Engineer: What surface does this nanobody cover?

Analyst: A largely helical face of an ATP-binding protein from Mycobacteriaceae, where hydrophobic side chains lie among charged ones. All structures and binding effects here are computed, not measured.

Engineer: The target sequence is: MAQPDTPYVLNTTTGPETLNAIQQTLDHVWSAHDIPEMVRMYMDLAVGEIGANIIEHSGGGKPVHLRMEVRVLPESIQAIFTDDGRPSPIDLSEAEMPDGFSERGRGLAIAHRVLDELSYRRDSDGNHWTLVRSRAE

The starting nanobody is: QVQLVESGGGLVQPGGSLRLSCAASGFNFRGSLMIWVRQAPGKGPEWIAYIYKGFSPYRDDSTKGRFTISRDNAKNTLYLQMTSLKPEDTALYYCARLRLFFGRIDYRGPGTQVTVSS

A model of the two together, with the target as the first chain:
């Protein structure tokens, strides 16, 4: 009988220890699931970059409320960030895969190996980031 | 203050080897995705090799396996070992911190010149 898919949740106000808390949450996920080392490294990189972007930019220098939810699904790993800060200064609704990747074929190739999906939306509840990657190397 | 300072370039004959170094300070080097980039005269920049936490998540074969990226987090230093150098490897080589999903290099060094001449 298959176990229910239970999310791993971090809910915090951003501060100096938030990146460490994000990594600790991911480490718990990795300790509880048999995820290939390359996949873990790619997710660590992606989640770390999005988390750092929220911490550095979303509050305009002030703390924001941040929720991160990680789910291990049958064929993928999903991370969702929600924060109540301002929209990103770089207008991420139009820059999900910046032009630098299209001008460098290699950059585009590496992004496809790190994540299958990266999306951003903003609504009345704030900013939302969705990251999805296959569990296969 | 963020600083990246490259060294180890110079003039070398075809078939030779060089080891480039990049000394980093003023940021979390250990947690950063680091990259070597080269720019030849009259050409755009070329991203050569990437490394994160001692692991290269992608190995670009544009150098046909002749270049190896590595890092020493205790010394905050990034390396590029180059072998079997060719005249087309002549370029300014610089190290940088890459923000992959935001499509930018947010810190880079001034670079070190590599000249391969027969």
């Amino acid at each position: 009988m298959a176990q229910p898919d239970t999310p791993y949740v971090l809910n915090t106000t951003t501060g100096p220890e938030t990146l460490n808390a994000i990594q600790q949450t991911l480490d718990h996920v990795w300790s509880a699931h048999d995820i290939p080392e390359m996949v873990r490294m790619y997710m660590d990189l992606a989640v770390g970059e999005i988390g750092a972007n929220i911490i550095e930019h979303s509050g305009g220098g002030k703390p924001v409320h941040l929720r991160m939810e990680v789910r291990v699904l049958p064929e993928s790993i999903q991370a969702i960030f929600t924060d109540d800060g301002r929209p990103s200064p770089i207008d991420l609704s139009e820059a999900e895969m910046p032009d630098g990747f299209s001008e460098r074929g290699r950059g585009l190739a590496i992004a496809h190996r790190v994540l299958d999906e990266l999306s951003y939306r903003r609504d009345s509840d704030g900013n939302h980031w969705t990251l999805v990657r296959s569990r296969a190397e | 203050q963020v600083q990246l300072v490259e060294s180890g370039g110079g003039l070398v004959q075809p078939g030779g080897s060089l080891r480039l170094s990049c000394a980093a300070s003023g940021f979390n080097f250990r947690g950063s995705l680091m990259i070597w980039v080269r720019q030849a005269p009259g050409k755009g920049p070329e991203w050569i090799a990437y490394i994160y936490k001692g692991f290269s998540p992608y190995r670009d074969d544009s150098t046909k396996g002749r270049f190896t990226i590595s890092r020493d987090n205790a010394k905050n230093t990034l390396y590029l070992q180059m072998t079997s150098l060719k005249p087309e490897d002549t370029a300014l080589y610089y190290c940088a911190r890459l923000r992959l999903f935001f499509g930018r290099i947010d810190y880079r060094g001034p670079g070190t010149q590599v000249t391969v001449s027969s």

Numbering is sequential along each chain, without an antibody scheme. What does F101G, in CDR3, do?

Analyst: It is predicted to be deleterious. The binder's Phe101 rests against target Ala46, Glu49, Val114, Leu115 and Leu118. With glycine, no reliable binding arrangement emerges, suggesting that the ring anchors the loop in this mostly nonpolar patch.

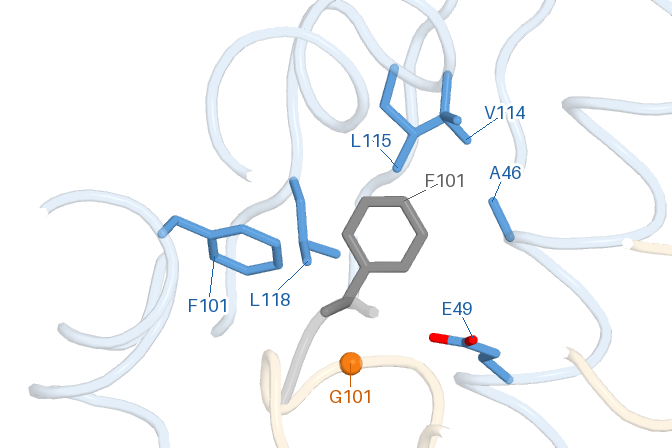
F101G on the earlier pose near target Ala46, Val114 and Leu118, with the old side chain gray, the new residue orange and target residues blue. Here and below, any dashes link polar atoms that lie close in one sampled model; the text follows the consensus of the predictions, so the two can differ.

Engineer: And F102Y, next door?

Analyst: It is predicted to be neutral and is not kept. Binder Phe102 touches target Ile50, Asn53, Ile90, Leu92 and Trp129. In a shifted pose, tyrosine retains Ile90 and hydrogen-bonds to target His57, perhaps offsetting the lost packing.

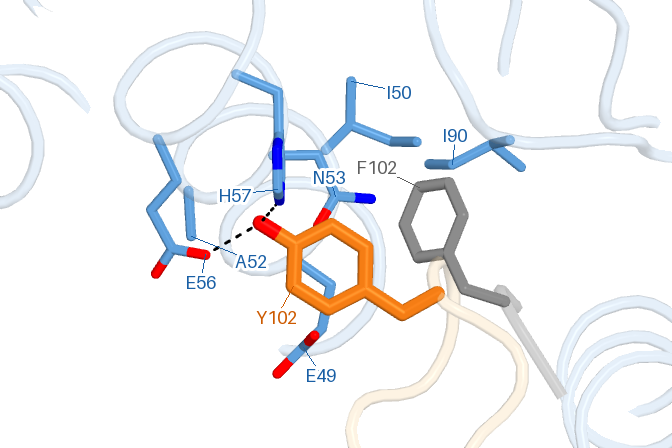
F102Y beside target Ile50, Asn53, His57 and Ile90.

Engineer: What about G31F, in CDR1?

Analyst: The calculation strongly favors it, making this the best design so far. Glycine has no stable contact, whereas phenylalanine lies against Leu19, Asn20 and Gln23 on a target helix. Covering that surface probably explains the gain.

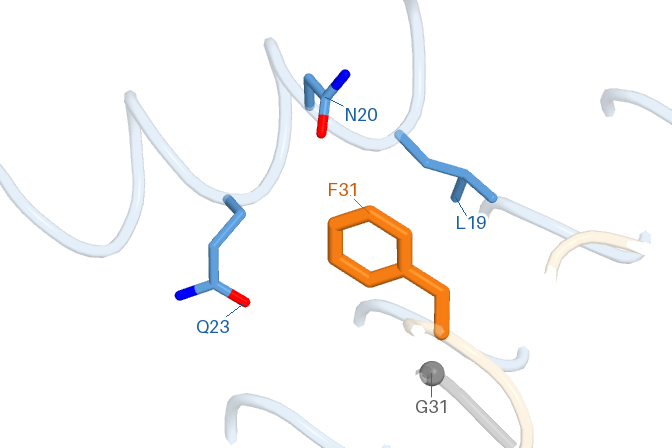
G31F beside target Leu19, Asn20 and Gln23.

Engineer: With Phe31 in place, how does L100A fare?

Analyst: It is far inferior by the score. Leu100 in CDR3 nestles against target Ile110, Ala111 and Val114, while its backbone hydrogen-bonds to target Glu49. Alanine leaves the binder's placement uncertain, presumably because a methyl group cannot fill that hydrophobic space.

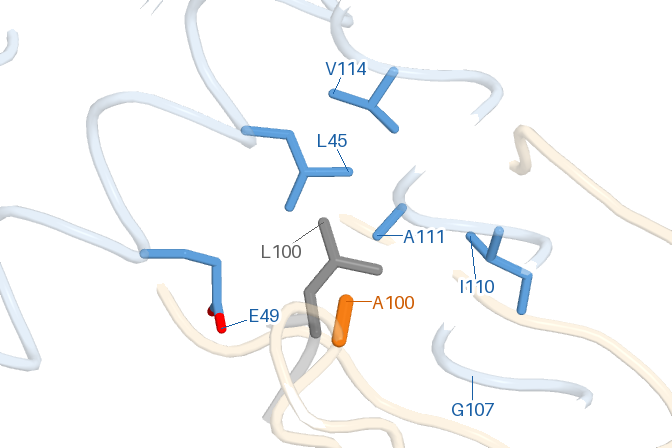
L100A on the earlier pose, near target Glu49, Ile110, Ala111 and Val114.

Engineer: What does F102H do?

Analyst: It is predicted to be beneficial and is carried forward. In this design, binder Phe102 touches only target Ile90. Histidine keeps that contact and hydrogen-bonds to target Asn53, while the backbones of binder His102 and Gly103 bond to target Arg104. A smaller polar ring may suit these surroundings.

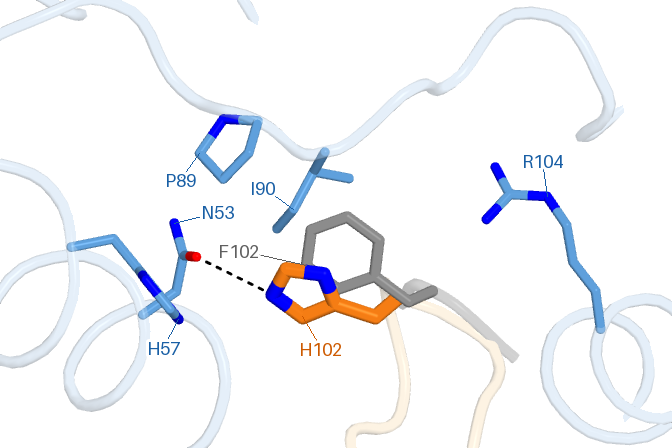
F102H among target Asn53, Ile90 and Arg104.

Engineer: And G103S, on top of G31F/F102H?

Analyst: The calculation disfavors it. Serine touches target Met97, but the pose moves and both backbone bonds to target Arg104 disappear. Glycine may permit a CDR3 shape that serine resists.

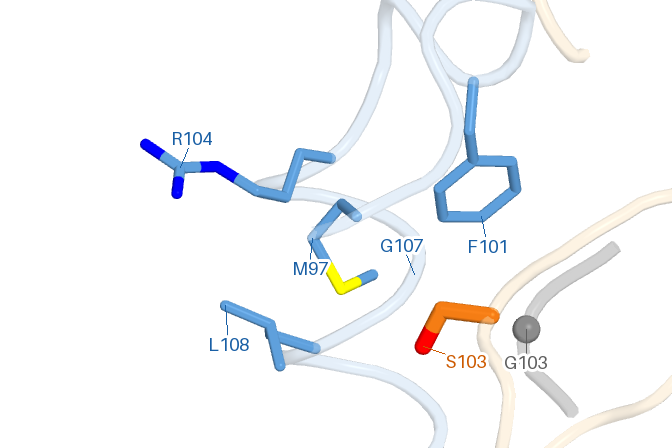
G103S near target Met97 and Arg104.

Engineer: How does F31Y compare?

Analyst: It is about level by the score, so Phe31 stays. Tyrosine covers the same target residues, Leu19, Asn20 and Gln23, and adds a hydrogen bond to Asn20. The shared ring seems to be what matters.

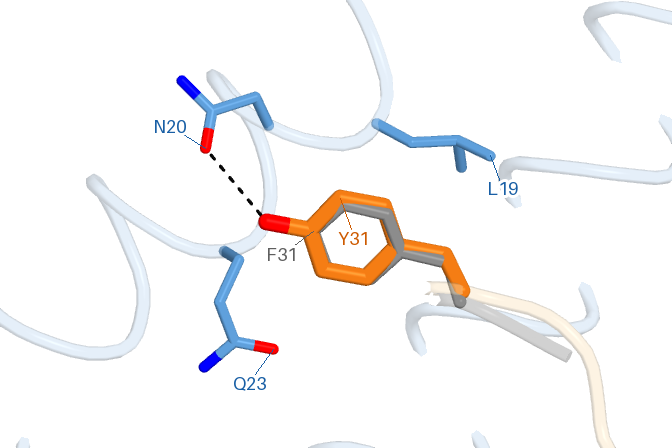
F31Y beside target Leu19, Asn20 and Gln23.

Engineer: What happens with P57H, in CDR2?

Analyst: This step is predicted to be deleterious. Proline contacts target Tyr42 and Leu45, with a backbone hydrogen bond to Tyr42. Histidine engages target Arg113 instead, and as the binder moves, its framework Trp47 leaves target Arg106, Gly107 and Ile110. The new contacts apparently do not repay those losses.

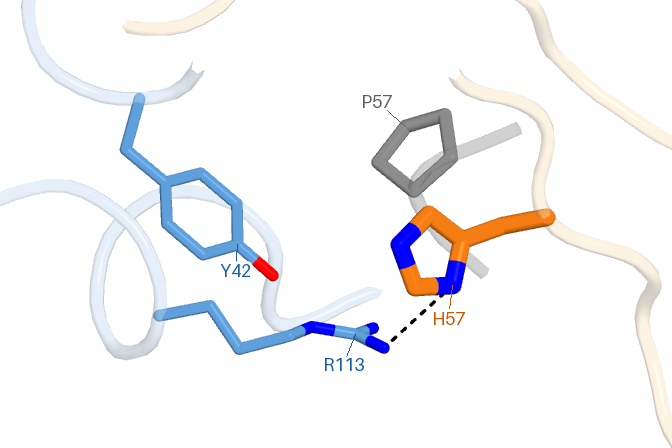
P57H near target Tyr42 and Arg113, with the old binder laid onto the new pose.

Engineer: And R99K, in CDR3?

Analyst: It is inferior by the score. Arginine forms salt bridges with target Glu49 and Glu56, whereas lysine reaches only Glu56. Binder His102 also loses its bond to target Asn53. Arginine's broad charged group probably spans the acids better.

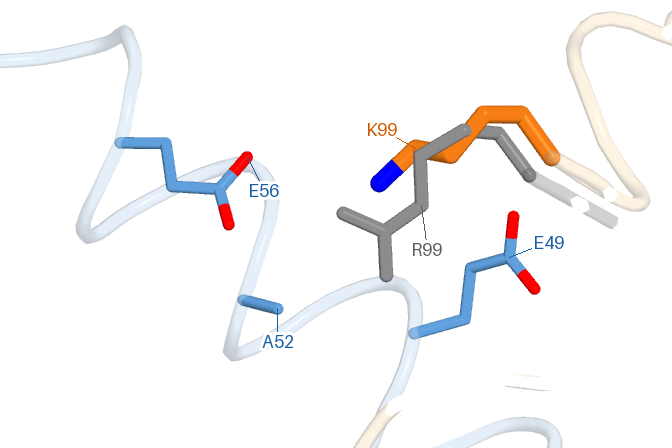
R99K near target Glu49 and Glu56.

Engineer: What about R97Y?

Analyst: It is predicted to be neutral, and Arg97 stays. The salt bridge to target Glu56 goes, and tyrosine finds no lasting partner. However, the pose shifts and binder Tyr52 and Lys53 gain bonds to target Asp44 and Asp27, respectively, which may compensate.

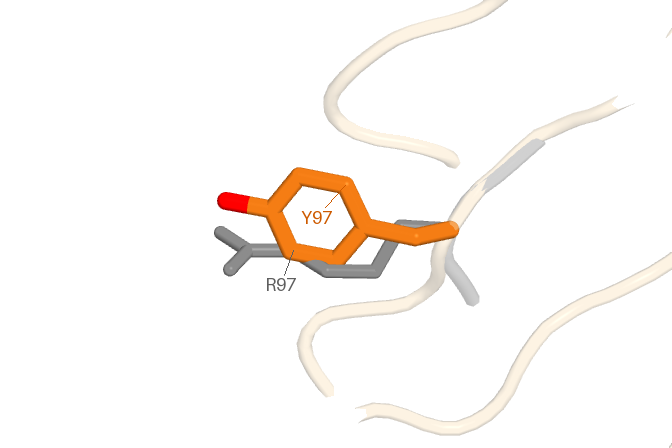
R97Y with the old binder laid onto the new pose and no target residue close enough to draw.

Engineer: How does L100S fare?

Analyst: The calculation strongly disfavors it. Leucine here contacts target Leu45, Glu49, Ile110 and Ala111, while serine yields no dependable pose. Like alanine, serine has the backbone needed to bond to Glu49, so the missing hydrophobic bulk is the likely cause.

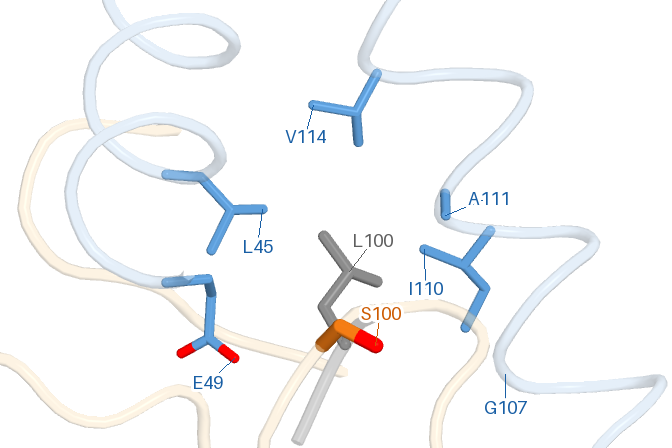
L100S on the earlier pose, near target Leu45, Glu49, Ile110 and Ala111.

Engineer: And L98F, in the same loop?

Analyst: It is superior by the score and joins the best design so far. Leucine only grazes target Glu49 and Ile110, whereas the larger ring settles against Ile110. The binder shifts, so its Tyr52 hydrogen-bonds to target Asp44 and its Lys53 meets target Gln23, while its Trp47 leaves target Glu103, Arg106 and Ile110. The gain may reflect both the ring and the repositioning.

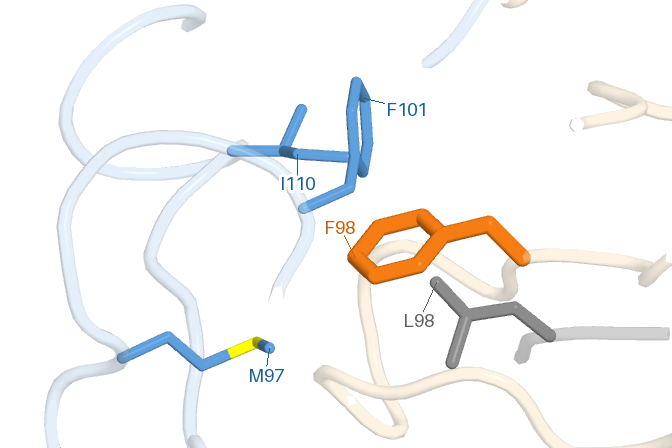
L98F near target Met97, Phe101 and Ile110.

Engineer: What does the reversal H102F do in this background?

Analyst: It is predicted to be deleterious, so His102 remains. Histidine now has no persistent contact, while phenylalanine, in an altered pose, touches target Asn53, His57, Pro89 and Ile90. The contacts do not explain this result.

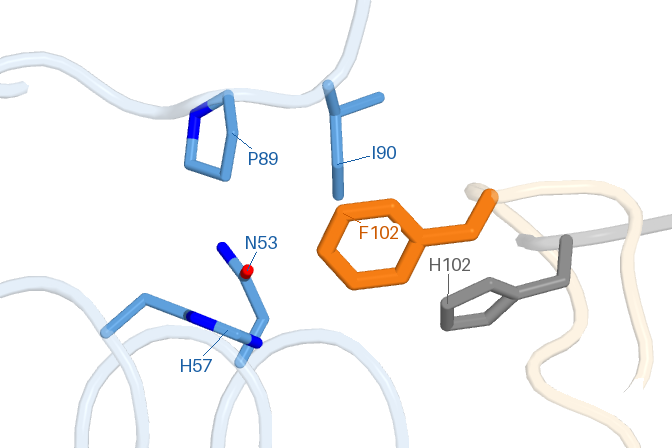
H102F beside target Asn53, His57, Pro89 and Ile90.

Engineer: What about F55I, in CDR2?

Analyst: That mutation is far inferior by the score. Phenylalanine lies along target Glu37, Arg40, Met41 and Asp44, whereas isoleucine reaches only Met38 and Met41. The pose changes, breaking the bonds from binder Tyr52 to target Asp44 and from binder Lys53 to target Asp27. A flat ring may hold CDR2 against this helix better than a branched chain.

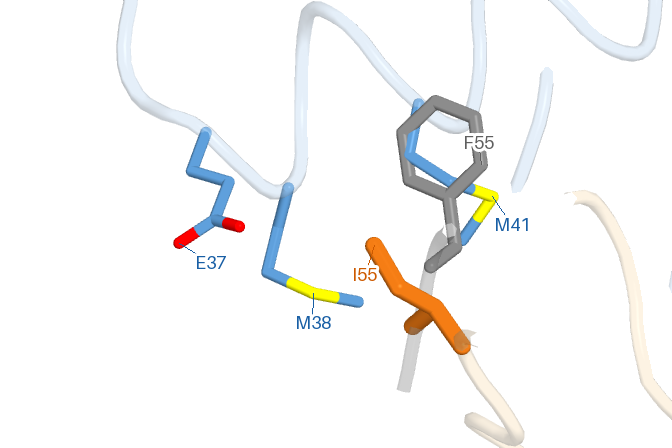
F55I near target Glu37, Met38 and Met41, with the old binder laid onto the new pose.

Engineer: And N28A, in CDR1?

Analyst: It is disfavored by the calculation. Asparagine leans on target Leu19, which alanine hardly reaches. The binder moves, again losing those Tyr52 and Lys53 bonds, so this contact may help set its orientation.

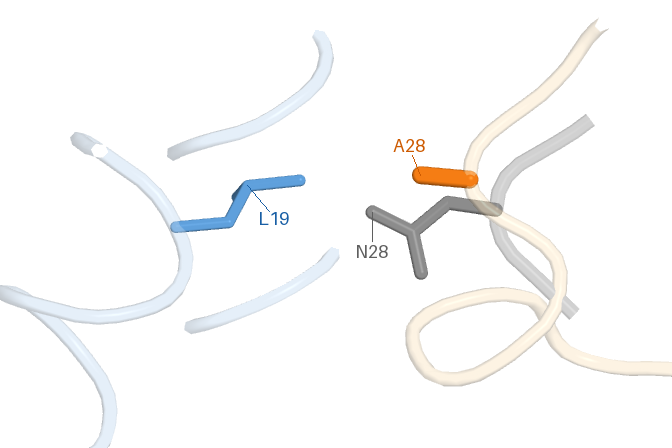
N28A beside target Leu19.

Engineer: Which design is best overall?

Analyst: G31F/L98F/F102H, which is far superior to the start by the score and has a confidently predicted interface. Its sequence is: QVQLVESGGGLVQPGGSLRLSCAASGFNFRFSLMIWVRQAPGKGPEWIAYIYKGFSPYRDDSTKGRFTISRDNAKNTLYLQMTSLKPEDTALYYCARFRLFHGRIDYRGPGTQVTVSS

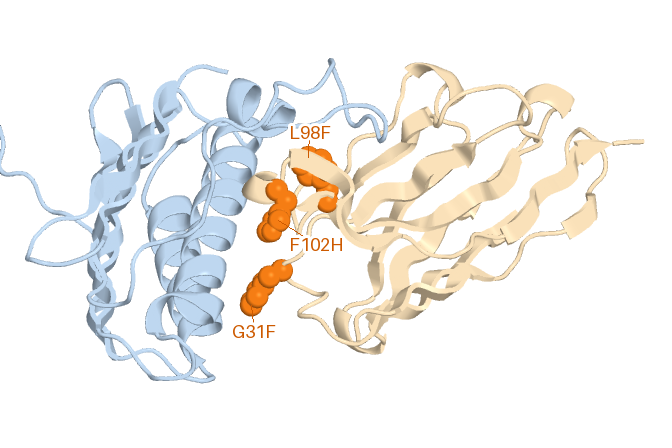
The whole final complex, with the target pale blue, the binder pale orange and the side chains changed by G31F/L98F/F102H as orange spheres.

Engineer: So what does this target want from a binder?

Analyst: The predictions favor a bulky hydrophobic center in CDR3: Phe98 and Leu100 against target Ile110, and Phe101 against target Ala46, Ile50 and Leu118. Around it, they prefer binder Arg99 to lysine, His102 to phenylalanine and Gly103 to serine.

In CDR1, they favor Asn28 and an aromatic ring at position 31, both on target Leu19. In CDR2, they favor Pro57, and Phe55 along the target helix bearing Met41. Binder Tyr52 and Lys53 supply polar partners for target Asp44 and Asp27, though no mutation tests them directly.

Avoid shrinking binder positions 100 and 101 or trading the ring at 55 for isoleucine, and do not assume that an extra contact improves predicted binding.